# Fitting a minibinder to an ECF sigma factor

A phenylalanine flanked by an arginine and a methionine marks the binding site on this target, an RNA polymerase sigma-70 factor (ECF subfamily) from the Terrabacteria group. A 65-residue minibinder meets it with two helices joined by a loop.

Target sequence: MIDKLYSKYHKEILWYCINLSGNNRAFAEDIVQDTFMRGLENAHILNEMTQAQCRAWLYKTAKNIFIDKIRRINKEPQPEIDAVTEDDLSEIMVRQLCAQLPDEERDLFWLRFMEGYNSTELGELFSLSPSTVRSRLSSARKKIRKLYLEQKGKGEYYGKKEIGN

Starting binder: MTIEELEEIKKELRKAFIKAAFQVEVLDPEPPEGEKVWDVELKGLKKTYDIAVKIVQERIDELKQ

Predicted complex (target, then binder):
């Protein structure tokens, strides 16, 4: 059963995971592998489903694995913000800023920022109303803006210069 | 172009996308039409980035054949 599902659906699940992951192919492949491993572990459930139900189960499982991996990455301790070296808007710096957000804002803002999801799409991913997502994103933006401008103001005022000469 | 040079281009594309997305999402003032303007701009940036990365990745895949 799972061998047939892999042969039939692996390619479309991979495409889905690539789109979720912003063309991070290695991350997407990891999600696909975990999805089908979970299918092996749940073969008794999948054996009682239609092909269409199995397809839906695979997409839902891949989505849940993606969200869990994002949550895990975003909860990891981050080095101090000044550990990021040259560019003032590196992915590491943005992740460090996001790490200072409450849990319910962090994952929404990160995916909004990195993947371009709107509030409806994020609501579908996280089982929240678009209004709730919008409110949390608004709160997150204000916090991120404040944190970034405070750090950039210090760094650029003393280290970077100028106009005029 | 070598595979290493193409991988470096993907890194530069990602840096450029992050910078532009941060400007739109965080630094630009909140638009009077609300989230809809942000959605259009951010989706456009993401789509452009995704297409560019896909083209570079296809070239890498060709060179590995």

All structures and binding effects here are computational predictions, with no experiments behind them. Each mutant is made from, and compared with, the best design so far, called the template. Residues numbered above 65 are the target's, and lower numbers are the binder's unless stated otherwise.

## 1. Phe17Trp and Leu42Phe

Phe17 rests on the target's Met114, and Leu42 on Arg112 and Gly116. What happens when both grow? The mutant is predicted to bind more weakly. Trp17 adds a hydrogen bond to Met114's backbone and Phe42 reaches Phe113, but the Lys43–Glu121 salt bridge is lost, which may outweigh these additions.

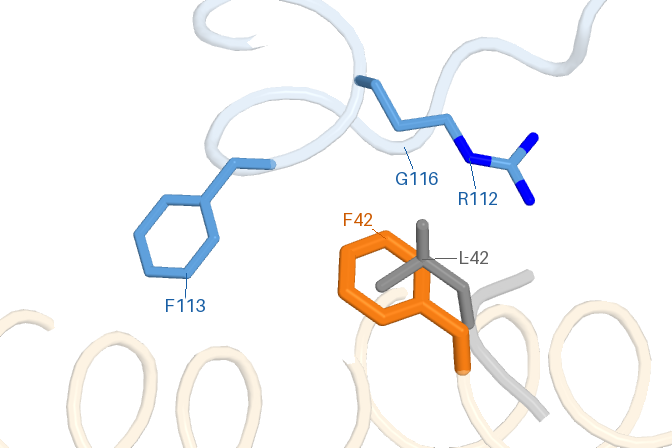
Leu42Phe, with the old side chain gray, the new one orange, and target residues Arg112, Phe113 and Gly116 blue. Here and below, any dashes link polar atoms that lie close in one sampled model; the text counts only contacts that most of the models share.

## 2. Ala21Pro

Ala21, in the first helix, touches Phe113. How does proline fare there? The predicted loss is large, and no reliable pose emerges. Proline lacks a backbone amide hydrogen and probably disrupts the helix.

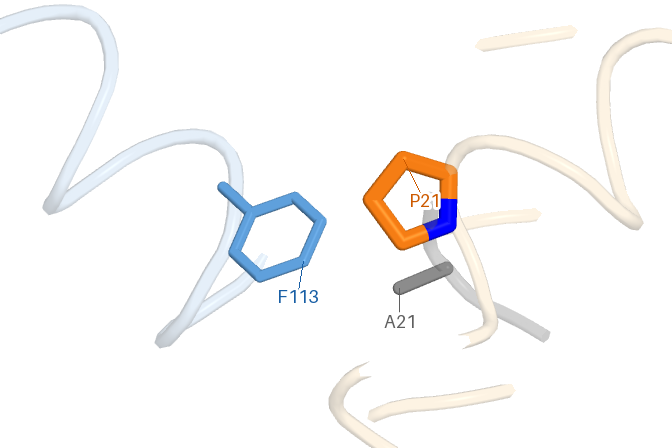
Ala21Pro laid onto the template's pose, beside Phe113.

## 3. Val26Asp and Glu35Thr

Val26 nestles against Phe109, Ile144 and Arg145, while Glu35 bonds with Ser119 and Arg134. What do aspartate and threonine do? The modelled interaction gets far weaker, and the binder cannot be placed with confidence. Burying a charge at position 26 is a plausible cause, though neither substitution is isolated.

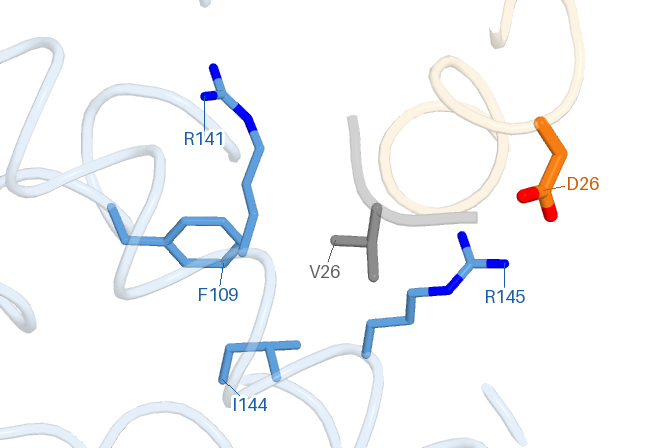
Val26Asp overlaid on the template's pose, with Phe109, Arg141, Ile144 and Arg145.

## 4. Ile18Val

Ile18 contacts Glu91, Phe113 and Met114. Does trimming a carbon matter? Predicted affinity hardly moves, so the template stays. Valine reaches the same partners, suggesting that the extra carbon contributes little.

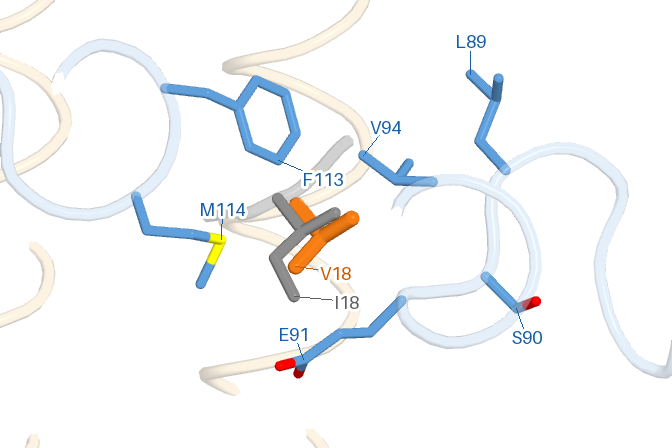
Ile18Val amid target residues including Glu91, Phe113 and Met114.

## 5. Glu25Tyr and Pro31Gln

Glu25 lies against Phe109 and forms salt bridges with Arg112 and Arg141, whereas the loop's Pro31 has no lasting target contact. What follows from replacing both? The pair is expected to enhance affinity, and this mutant becomes the template.

Tyr25 packs against Phe109 and both arginines, and its backbone hydrogen-bonds to Arg141. Gln31 finds no steady partner, but neighbouring Glu30 gains a salt bridge to Arg141. The ring may suit this partly nonpolar surface, although the altered loop could also contribute.

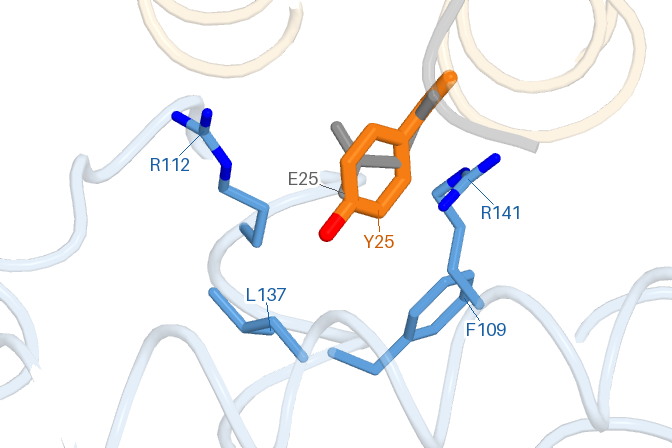
Glu25Tyr with Phe109, Arg112, Leu137 and Arg141.

## 6. Asp39Asn

Asp39, in the second helix, forms a salt bridge with Arg112. What if it keeps its shape but loses its charge? The result is a predicted loss. Asn39 hydrogen-bonds to Arg112 and touches Asn118, apparently a poor exchange for charge pairing. The Glu30–Arg141 bridge also disappears.

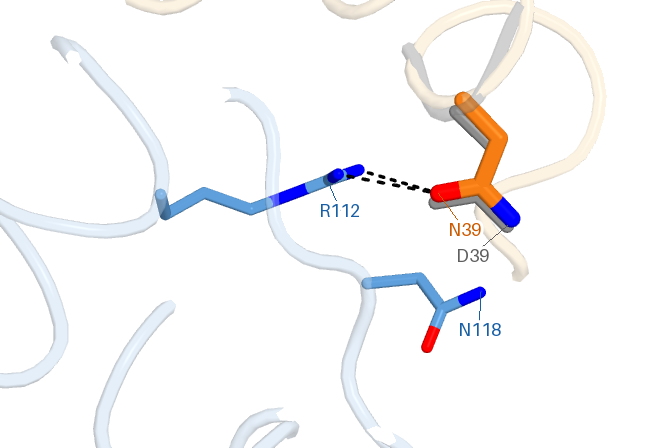
Asp39Asn beside Arg112 and Asn118.

## 7. Trp38Leu

Trp38 leans on Arg141 from the second helix. How does leucine compare? The modelled interaction is about as strong, and tryptophan stays. Leu38 only grazes Arg112 and Arg141, so the large ring seems dispensable.

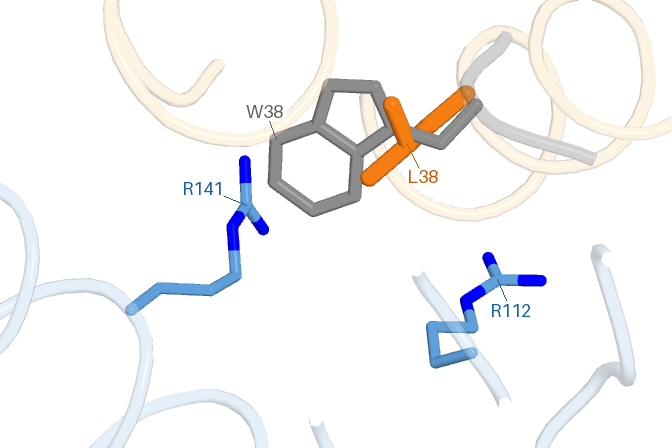
Trp38Leu beside Arg112 and Arg141.

## 8. Val26Gln

What does a neutral, polar glutamine do in Val26's place against Phe109, Ile144 and Arg145? It is expected to reduce affinity sharply, and the model settles on no trustworthy pose. Together with the aspartate mutant, this suggests that the spot needs a compact, nonpolar side chain.

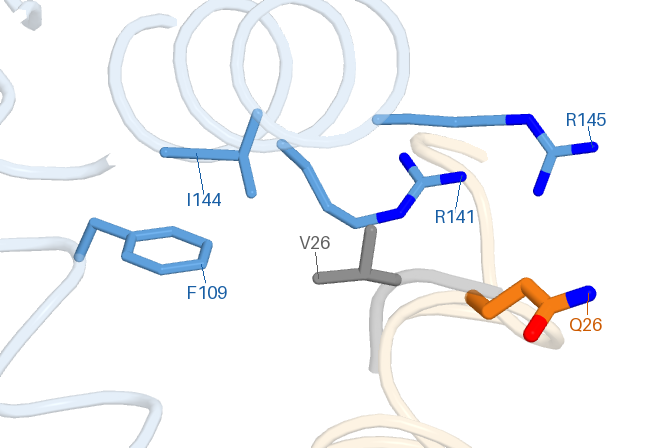
Val26Gln laid onto the template's pose, with Phe109, Arg141, Ile144 and Arg145.

## 9. Ala21Pro

Ala21 still touches Phe113, now with Tyr25 a helical turn away. How does proline behave in this setting? The mutant is predicted to bind far more weakly. The binder shifts and Pro21 scarcely reaches Phe113, again consistent with a distorted helix.

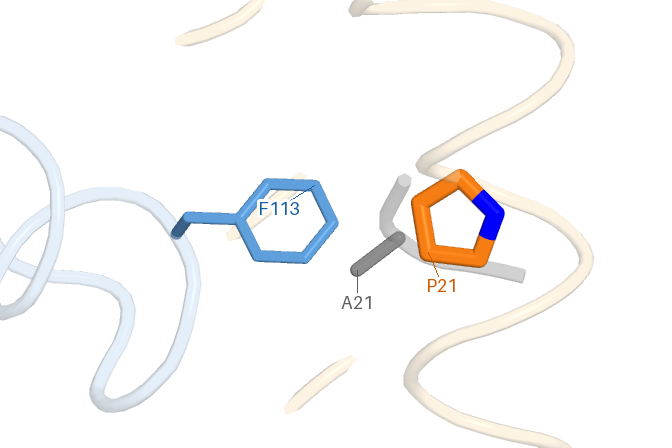
Ala21Pro beside Phe113.

## 10. Ala21Val

And if valine takes over Ala21's contact with Phe113? The modelled interaction gets stronger, and Val21 joins the template. Its partner remains Phe113, so the contacts alone do not explain the gain. Valine may cover the ring more fully while keeping the backbone hydrogen bond that proline cannot make.

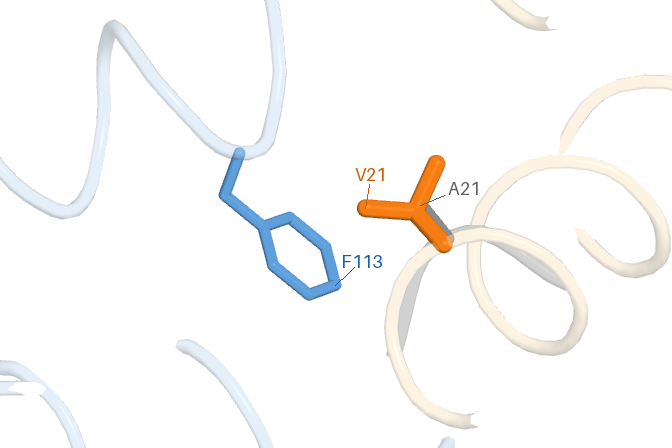
Ala21Val beside Phe113.

## 11. Phe22Gln

Phe22 projects from the first helix among Leu89, Val94, Leu97, Phe113, Ile144 and Tyr148. What comes of exchanging its ring for an amide? A large predicted loss follows, with no dependable pose. Glutamine probably underfills this hydrophobic pocket and sheds water without adequate compensation.

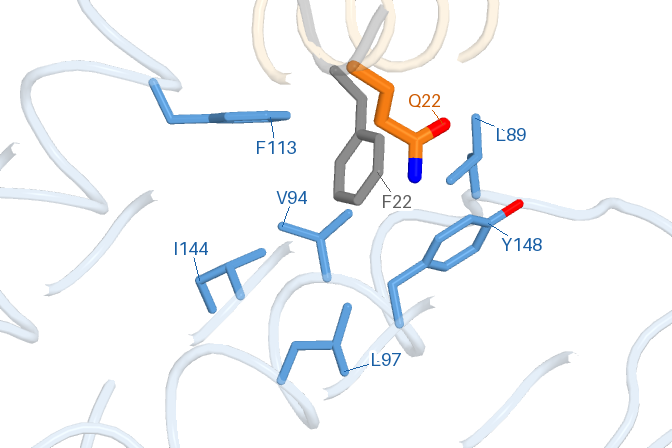
Phe22Gln overlaid on the template's pose, with Leu89, Val94, Leu97, Phe113, Ile144 and Tyr148.

## 12. Glu35Tyr and Lys46Arg

On the second helix, Glu35 now pairs with Arg112 and touches Arg134, while Lys46 pairs with Glu115 and touches Met114. How do tyrosine and arginine compare? Together they are expected to reduce affinity. Arg46 keeps the salt bridge and reaches Met114's backbone and the target's Gly22, but Tyr35 has no steady partner. Losing the charge pairs at position 35 and at Glu30 may be responsible.

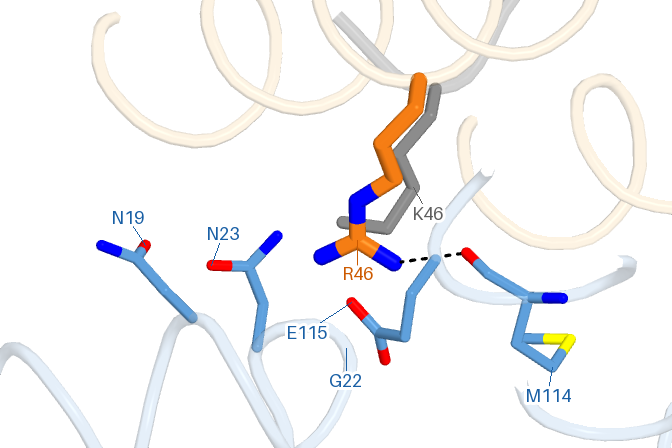
Lys46Arg with the target's Asn19, Gly22, Asn23, Met114 and Glu115.

## 13. Phe17Gly and Glu30Asp

Phe17 covers Met114, and Glu30 reaches from the loop to Arg141. What happens when both shrink? Modelled binding becomes much weaker. Neither new residue holds a target contact, the binder moves, and the Arg14–Glu91 salt bridge breaks. Lost packing, glycine's flexibility and aspartate's shorter reach could all contribute.

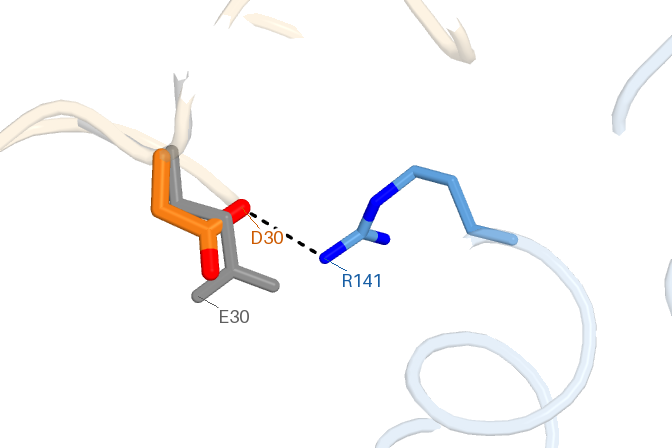
Glu30Asp with Arg141, the old binder laid onto the new pose.

## 14. Glu30Phe

What if an aromatic ring replaces Glu30, the loop's partner for Arg141? This mutant is predicted to bind more weakly. The pose changes, with Phe30 lying against the target's Lys11, Glu12 and Trp15. That packing apparently fails to make up for the original arrangement and its salt bridge.

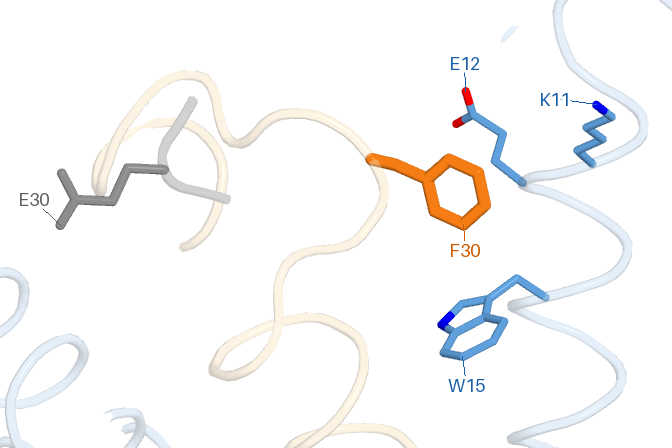
Glu30Phe with the target's Lys11, Glu12 and Trp15, the old binder laid onto the new pose.

## 15. Trp38Leu

Trp38 still rests on Arg141. What does leucine do with Val21 present? Expected affinity is essentially unchanged, and the template is kept. Leu38 again just brushes Arg112 and Arg141, supporting a minor role for this position.

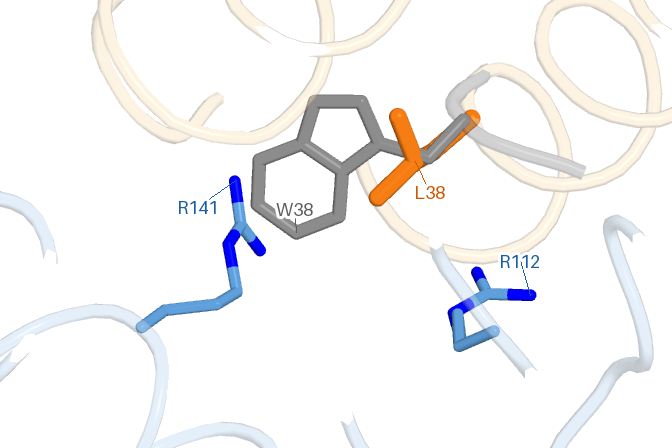
Trp38Leu with Arg112 and Arg141.

## 16. Leu42Tyr and Lys43Tyr

Leu42 contacts Arg112, while Lys43 bonds with Glu121 and Gly116's backbone. How do two tyrosines fare? They bring a large predicted loss. Tyr42 hydrogen-bonds to the backbone of Met114, Glu115 and Gly116, but Tyr43 finds no stable contact and Phe17 leaves Met114. Removing the lysine's charge and crowding position 42 are both possible causes.

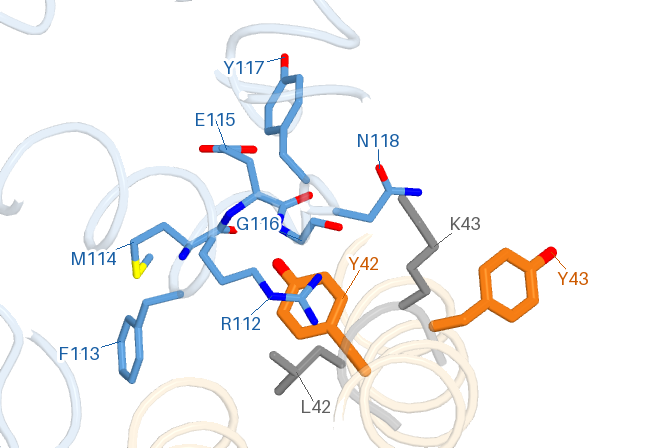
Leu42Tyr and Lys43Tyr along the target stretch from Arg112 to Asn118.

## 17. Lys15Glu and Phe22Tyr

On the first helix, Lys15 pairs with Asp87 and Phe22 occupies the hydrophobic pocket. What results from reversing the charge and adding a hydroxyl to the ring? The modelled interaction gets far weaker. In a shifted pose, Glu15 lies near the acidic Asp87 and Glu91, and Tyr22 retains only Val94 and Ile144. Charge repulsion, a poorly accommodated hydroxyl or both may explain it.

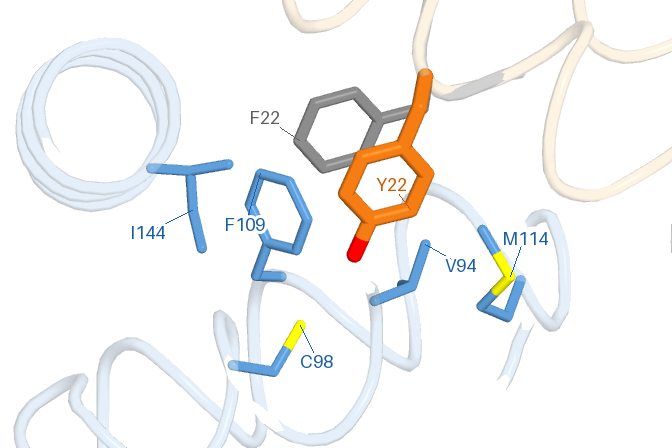
Phe22Tyr with Val94, Cys98, Phe109, Met114 and Ile144, the old binder laid onto the new pose.

## What this target wants from a binder

The best design is mutant 10, which carries Ala21Val, Glu25Tyr and Pro31Gln and is predicted to bind far more tightly than the starting binder.

Final binder: MTIEELEEIKKELRKAFIKAVFQVYVLDPEQPEGEKVWDVELKGLKKTYDIAVKIVQERIDELKQ

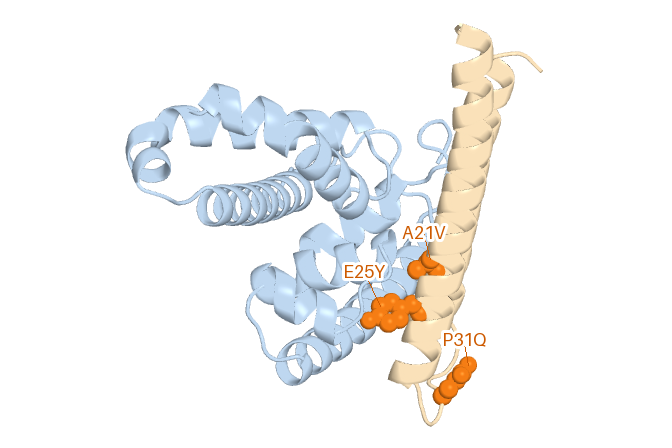
The final complex, with the target pale blue, the binder pale orange and the side chains that differ from the start as orange spheres.

The predictions favor a nonpolar face on the first helix: phenylalanine at 22 in the pocket, valine at 21 against Phe113, and valine at 26 against Phe109 and Ile144. Phe17 and either isoleucine or valine at 18 extend this face over Met114. Tyrosine at 25 appears to suit Phe109 and the nearby arginines, though its effect is never separated from that of Gln31.

Around this core, the models favor complementary charges. Acidic Glu30, Glu35 and Asp39 face Arg141 and Arg112, while basic Arg14, Lys15, Lys43 and Lys46 face Glu91, Asp87, Glu121 and Glu115, respectively. Position 38 accepts tryptophan or leucine.

The predictions argue against proline at 21, polar side chains at 22 or 26, and giving up salt bridges for new hydrogen bonds or aromatic contacts. Aromatic rings at 42 also look unpromising, although they appear only alongside other substitutions.